# A minibinder at the surface of an N-acetyltransferase domain

Our target was an N-acetyltransferase domain-containing protein: MNIEIKEAQGLPEQIVELEKQASKEGFAFVQRLIDEYQSAKNRFDQPGEFLLFAYDQDKLIACGGLNQQWNDQEVEQGIGRVRRFYVLPEYRKHGVGKLLLQYLEKKARPHFSALCLDTETKSAAHFYQKQNYVYVENHPNYNYFKYLV

Our starting design was this 94-residue minibinder: GFKPYKVKNVDEESIKEIQNVLAELKKALEKELSKKPTPEVIEMLKEIRKNLKLLGNEIKKLKKFKDSEEYKTVDKVASELLKIAAEKLNKLDQ

Here is the predicted structure of the unmutated complex.
């Protein structure tokens, strides 16, 4: 397994394969990534934002992005939001998620002192807890948070 | 959108006010869940989730009444509605 991570310069054609698999699992957020990117609603193009793609050789196997964190129509300074994080099922438990998230965190540091996200999936919550994200009760917009060092 | 509820006094009347807000949020949530998940529905679900989280924080200010059946009911209902909204949004817009 030879994993390469690339920053988006448009959506790769293979994104449709991630979307198909995500839809089979009952997730709509990869389709939302595609729709919002195509309509220019969210191209991960605001200060500090980026979208990452992970490849096993030429095969697209995962994606993950970073947006600015918003609270009541205001940007929360220094806080980035992990969004659209998805790994193909056959690549789970091979460290791909950890590799992608660590790369994302490293790339986030110049702009953000902390990252946050929202998840209700137990396996995703367990994954983020292993990556030192801390559960946050009662924040209106996220439930996991990590200071970047 | 919804106006966030804020506890003014730590009293049983505040529990009744929260019951009314929960009934409104429950009705709104059920309405949105019955629809196709368009972008507009997703945004309304996010607003409902946000208000349920804020309301959960306000309910905690009334913990002195934790043994009352009215408090237990609003606490339980708020948690259940939040779970429903959050799990739906996790599928739609993570």
């Amino acid at each position: 397994m030879n994993i390469e991570i690339k920053e988006a310069q448009g959506l790769p054609e293979q994104i449709v394969e991630l979307e198909k698999q995500a839809s089979k699992e009952g997730f709509a957020f990869v389709q939302r990534l595609i729709d919002e990117y195509q309509s220019a609603k969210n191209r991960f193009d605001q200060p500090g934002e980026f979208l990452l793609f992970a490849y096993d050789q030429d095969k697209l196997i995962a994606c993950g992005g970073l947006n600015q964190q918003w609270n009541d129509q205001e940007v929360e300074q220094g806080i980035g939001r992990v969004r659209r994080f998805y790994v193909l099922p056959e690549y789970r438990k091979h460290g791909v998620g950890k590799l992608l998230l660590q790369y994302l965190e490293k790339k986030a540091r110049p702009h953000f002192s902390a990252l946050c996200l929202d998840t209700e999936t137990k396996s995703a919550a367990h994954f983020y807890q292993k990556q030192n994200y801390v559960y946050v009760e009662n924040h209106p917009n996220y439930n996991y948070f990590k200071y970047l060092v | 959108g919804f106006k966030p509820y804020k506890v003014k006094n730590v009293d049983e009347e505040s529990i009744k006010e929260i019951q009314n807000v929960l009934a409104e949020l429950k009705k709104a949530l059920e309405k949105e869940l019955s629809k196709k998940p368009t972008p507009e529905v997703i945004e309304m679900l996010k607003e409902i989730r946000k208000n349920l989280k804020l309301l959960g924080n306000e309910i905690k200010k009334l913990k002195k009444f934790k043994d009352s059946e009215e408090y237990k009911t609003v606490d339980k209902v708020a948690s259940e509605l939040l779970k429903i909204a959050a799990e739906k949004l996790n599928k739609l817009d993570q």

The site had two sides. The binder's helix 2 presented lysines and an arginine to the target's acidic D72, D118 and E137, beside the target loop N138–P140. Helix 3 and the binder's tail ran from the target's T119–T121, past F27 and F29, to its basic R83 and R84.

Each mutant was made from the running best and compared with it. Nothing here was measured: the structures were predicted, and every binding outcome was inferred from them.

## The tail and the charged face of helix 2

The predicted grip of the D93N mutant on the target loosened sharply. In the binder's tail, D93 had formed salt bridges with the target's R83 and R84, and the mutant could not be placed reliably. Asparagine has nearly the same shape without the charge, so the charge was probably what mattered.

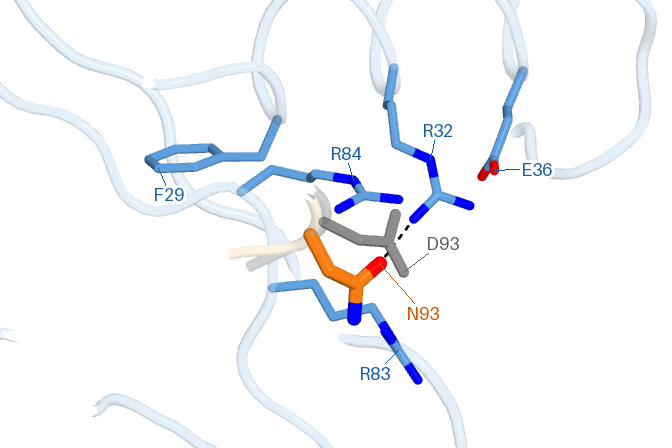
D93N near target R32, R83 and R84, with the old side chain gray, the new one orange and the target's residues blue. Dashes in these pictures mark polar contacts in a single prediction; the description keeps to bonds found in a majority of the models.

What P39Q+K50H+K53V produced was much weaker predicted binding. On helix 2, P39 had only grazed the target's R32, but K50 and K53 had paired with its D72 and D118. No dependable complex emerged. Losing two salt bridges is a plausible cause, though we cannot separate the three mutations.

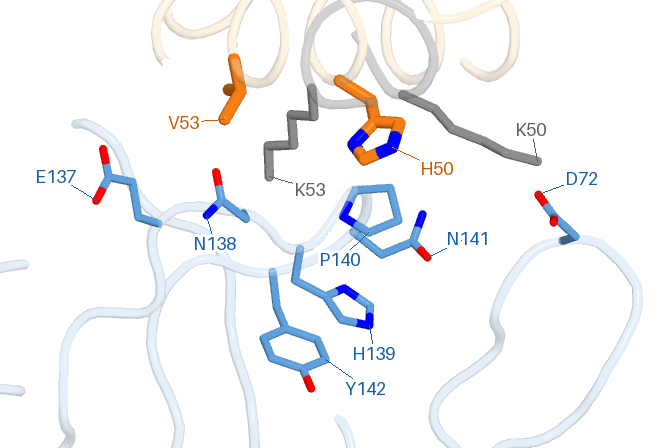
K53V and K50H, with target D72 and the loop around P140.

Given E43D+R49A+D93L, the binder was expected to bind far worse. Its E43 had no lasting partner, whereas R49 had bridged to the target's D118, and D93 to R83 and R84. Alanine and leucine could make none of those charge pairs, which may be why no convincing arrangement was found.

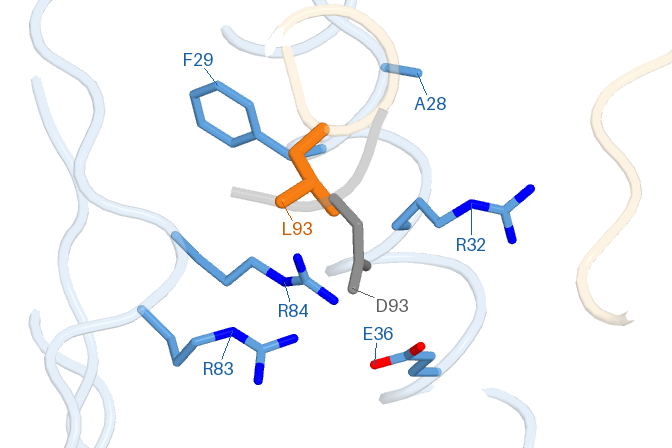
D93L laid onto the earlier design's pose, near target R32, R83 and R84.

## The end of helix 3

In the presence of N90S+Q94K, modelled binding appeared diminished. The binder's N90 had hydrogen-bonded to the target's T119, T121 and E120 backbone, while Q94 rested against target F29. The new contacts were uncertain. Serine may have been too short for that network, or lysine unwelcome near the target's R84.

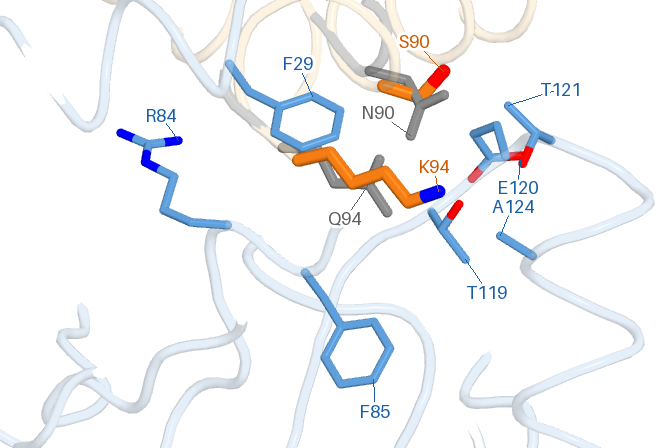
Q94K and N90S among target F29, R84, T119, E120 and T121.

So, K91R versus the running best: the mutant was predicted to bind more weakly. The binder's K91 had lain against the target's F27, with a backbone-to-backbone hydrogen bond to A28. Arginine kept the charge, yet gave no trustworthy placement, and the contacts did not explain why.

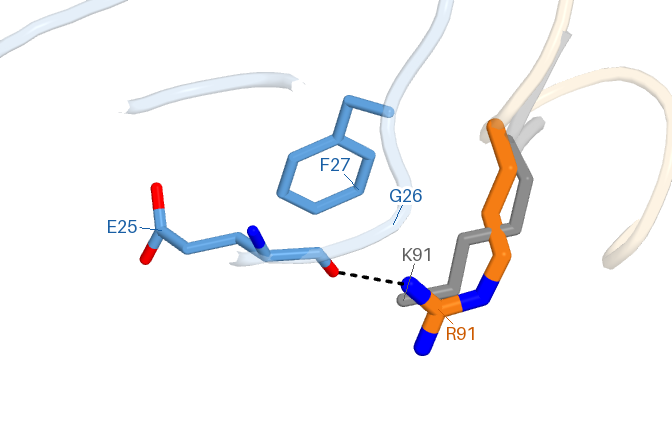
K91R beside target E25, G26 and F27.

K91W, placed in the running best, shifted predicted binding very unfavorably. A rigid double ring replaced the flexible chain beside the target's F27, and the binder's position became uncertain. Perhaps tryptophan was too bulky to let the two backbones meet.

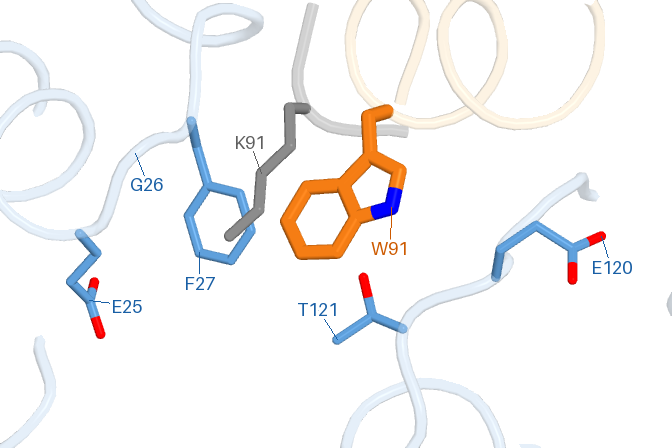
K91W with target G26, F27, E120 and T121.

The computed grip of the K91L+L92W mutant loosened. Besides changing the partner of the target's F27, it enlarged the binder's L92, which had only brushed target A28, F29 and R32. Either branching at 91 or bulk at 92 could have interfered, but there was no reliable structure to tell us.

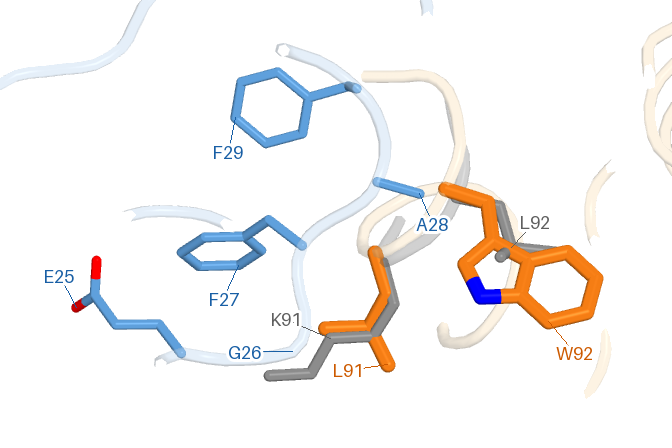
K91L and L92W along target E25 to F29.

What A86Y+D93E produced was a steep fall in predicted binding. The binder's small A86 had sat against the target's E120, where tyrosine might not have fitted. Glutamate kept the charge facing target R83 and R84 but lengthened its reach. With no settled complex, neither mutation could be singled out.

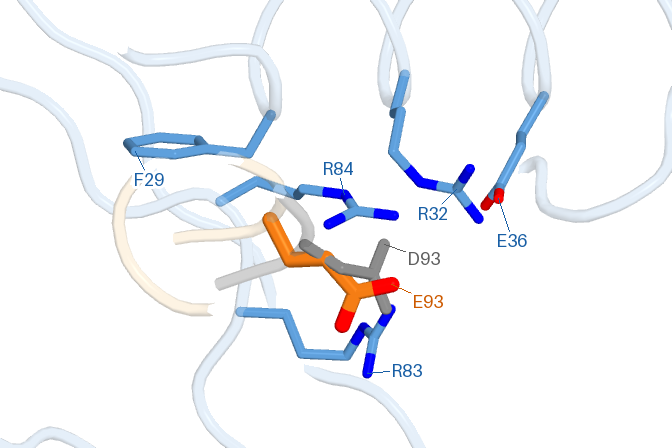
D93E near target R32, E36, R83 and R84.

## The helices facing target D72, D118 and E120

Given P39Y+K50R, the binder was predicted to bind better, and this became the running best. Where proline had hardly reached the target, Y39 leaned on its K41. R50 stayed against target D72, though without lysine's salt bridge. The added tyrosine contact may have helped, but it was not tested alone.

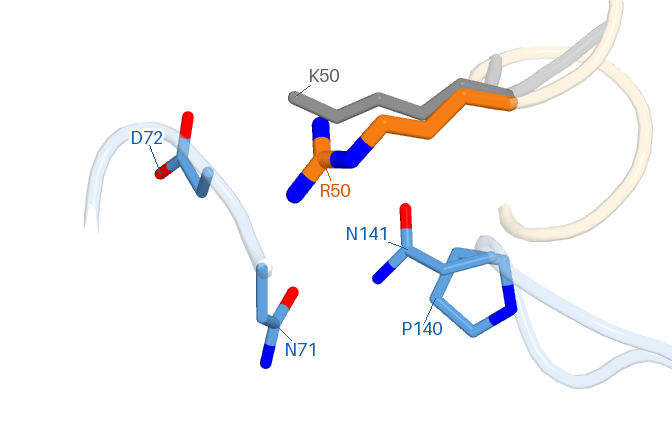
K50R with target N71, D72, P140 and N141.

With R50K+A86S+N90A present, modelled binding appeared greatly diminished. Lysine at 50 had been tolerated before, so suspicion fell on helix 3. Alanine could not replace N90's hydrogen bonds to the target's T121 and E120 backbone, and serine added a hydroxyl where A86 had touched E120. The mutant's own contacts remained unresolved.

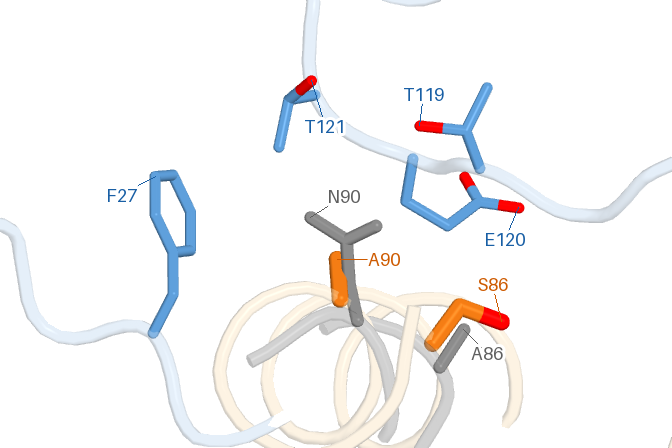
N90A and A86S near target T119, E120 and T121.

So, K53R versus the running best: the mutant bound far tighter in the prediction, and it was carried forward. Like lysine, R53 bridged to the target's D118. It gave up a hydrogen bond to the target's H139 backbone, but lay against N138 and H139 as well as P140. Arginine's broad, flat end probably let it pair with the acid and cover the loop at once.

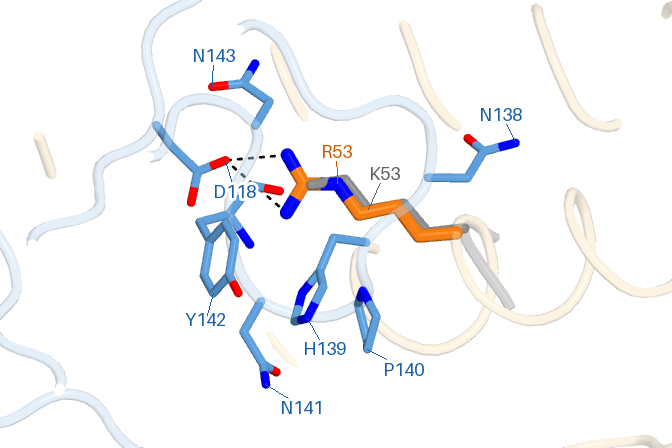
K53R with target D118 and N138 to N143.

Y39D+R50K+T73K shifted predicted binding favorably, giving a new running best. D39 traded tyrosine's packing for salt bridges to the target's R32 and K41, despite the nearby acid E36. K50 regained its bridge to target D72, while K73 made no persistent contact. The binder's Q94 also gained a hydrogen bond to target T119. The added charge pairs were a likely explanation, though the credit belonged to the set.

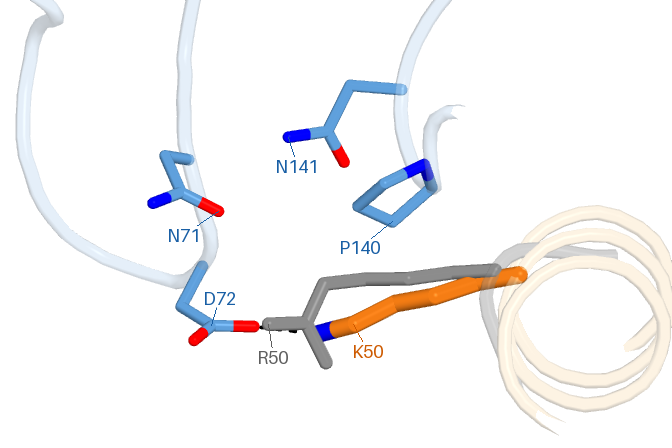
R50K beside target D72 and P140.

The modelled grip of the I42Q+K50W+L92D mutant loosened drastically. The binder's I42 had packed against the target's R32, and the L92 backbone had hydrogen-bonded to it. Both hydrophobic side chains turned polar, while tryptophan removed the charge facing target D72. Any of these could have left the binder without a well-defined position.

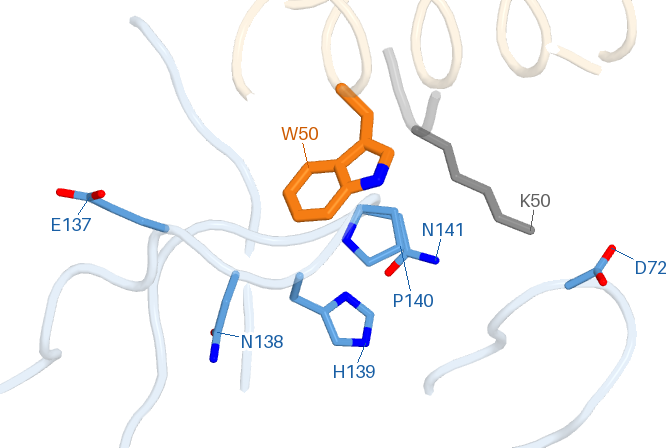
K50W near target D72 and E137 to N141.

## Helix 3 along target F27 and E120

What K91M+Q94R produced was essentially unaltered predicted binding, so the running best stayed. M91 preserved the contacts with the target's F27 and A28 and added G26. R94 reached target F27 and T121 but lost a backbone-to-backbone bond with R84. More contacts brought no clear gain. In this pairing at least, a slender, uncharged chain seemed adequate at 91.

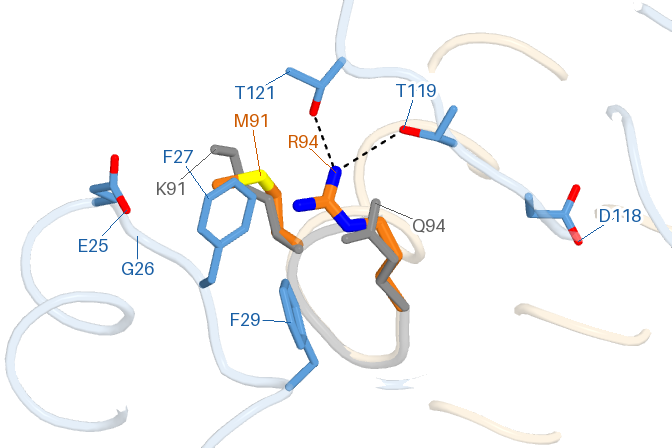
Q94R and K91M among target G26, F27, F29, T119 and T121.

Given L82F+A86R, the binder was expected to bind much worse. F82 lost leucine's faint touch on the target's N138, while R86 formed salt bridges with target D118 and E120. That sounds attractive, but the binder's R53 lost its own bridge to D118 and its packing on H139, and L54 came away from target P140. The new arginine may have competed with a more valuable one, although F82 could also have contributed.

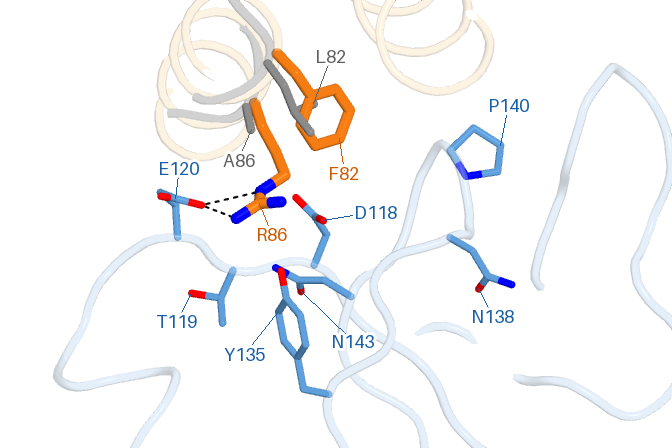
A86R and L82F with target D118, E120, N138 and N143.

In the presence of E87K, computed binding appeared about the same, and the mutation was not kept. Either side chain rested against the target's E120, and lysine formed no salt bridge there. The binder's N90 also lost its hydrogen bond to target T121. Charge at 87 apparently mattered little, or small effects cancelled.

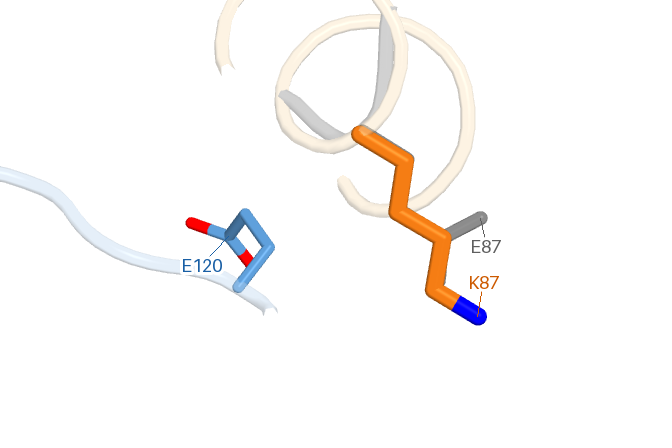
E87K beside target E120.

## The target's E137–P140 loop and its arginines

So, R53S versus the running best: the mutant was predicted to bind far more weakly. Serine still touched the target's N138 and hydrogen-bonded to its H139 backbone, but the D118 salt bridge and the packing on H139 and P140 were gone. This suggested that the position needed both reach and positive charge.

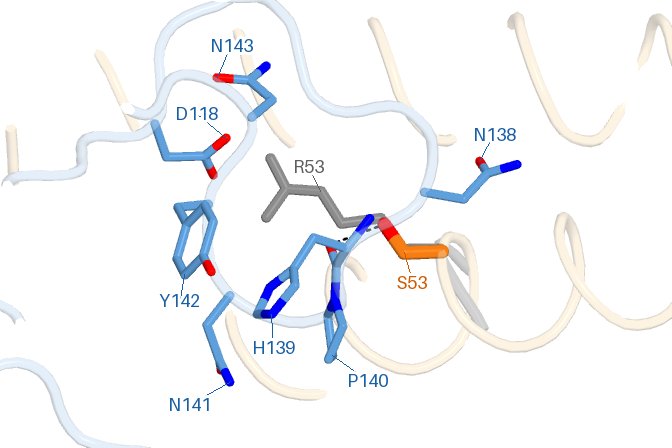
R53S with target D118, N138, H139 and P140.

K60R+D93E+Q94M, placed in the running best, shifted predicted binding unfavorably. R60 still paired with the target's E137, and E93 with its R32, R83 and R84. M94 stayed against target F29 but lost glutamine's hydrogen bond to T119. That loss, or strain from the longer acid, might have been responsible, but the largely preserved contacts gave no firm answer.

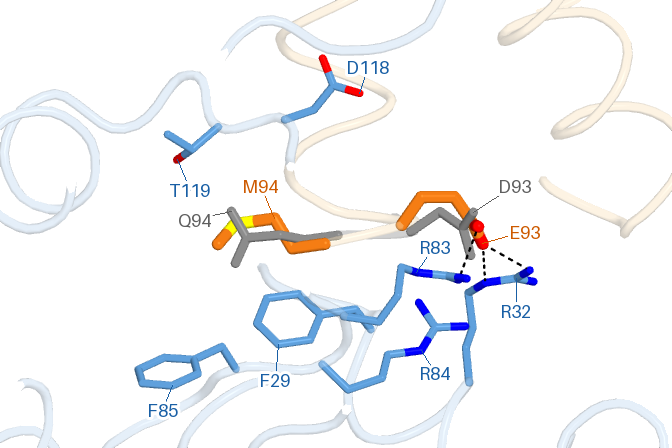
D93E and Q94M near target F29, R32, R83, R84 and T119.

## The whole interface

The best design overall came from the Y39D+R50K+T73K mutant. It differed from the start by P39D+K53R+T73K and was predicted to bind far better, with a confidently modelled interface.

Its sequence was: GFKPYKVKNVDEESIKEIQNVLAELKKALEKELSKKPTDEVIEMLKEIRKNLRLLGNEIKKLKKFKDSEEYKKVDKVASELLKIAAEKLNKLDQ

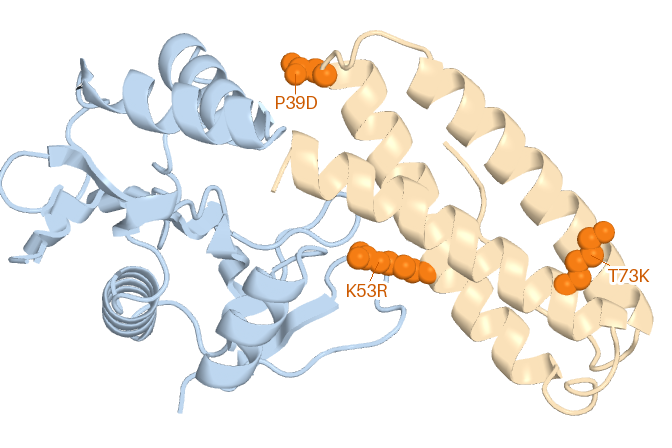
The final complex, with the target pale blue, the binder pale orange and the side chains that differ from the start as orange spheres.

What, then, did this target want? On the binder's helix 2, the predictions most clearly favored arginine at 53, pairing with target D118 and covering N138–P140. Around it, the best design kept positive side chains at 49, 50 and 60, facing the target's D118, D72 and E137. Aspartate at 39 suited target R32 and K41, though it was never tested alone.

At the binder's other end, the predictions favored aspartate at 93 for the target's arginines. With less direct evidence, they favored a small residue at 86 and asparagine at 90 against target E120, and a slender, flexible chain at 91 beside target F27. Positions 87 and 94 allowed some variation.

They argued against removing the charge at 53 or 93, putting tryptophan or arginine at 91, and, probably, enlarging 86, where new salt bridges came with the loss of the one between the binder's R53 and the target's D118.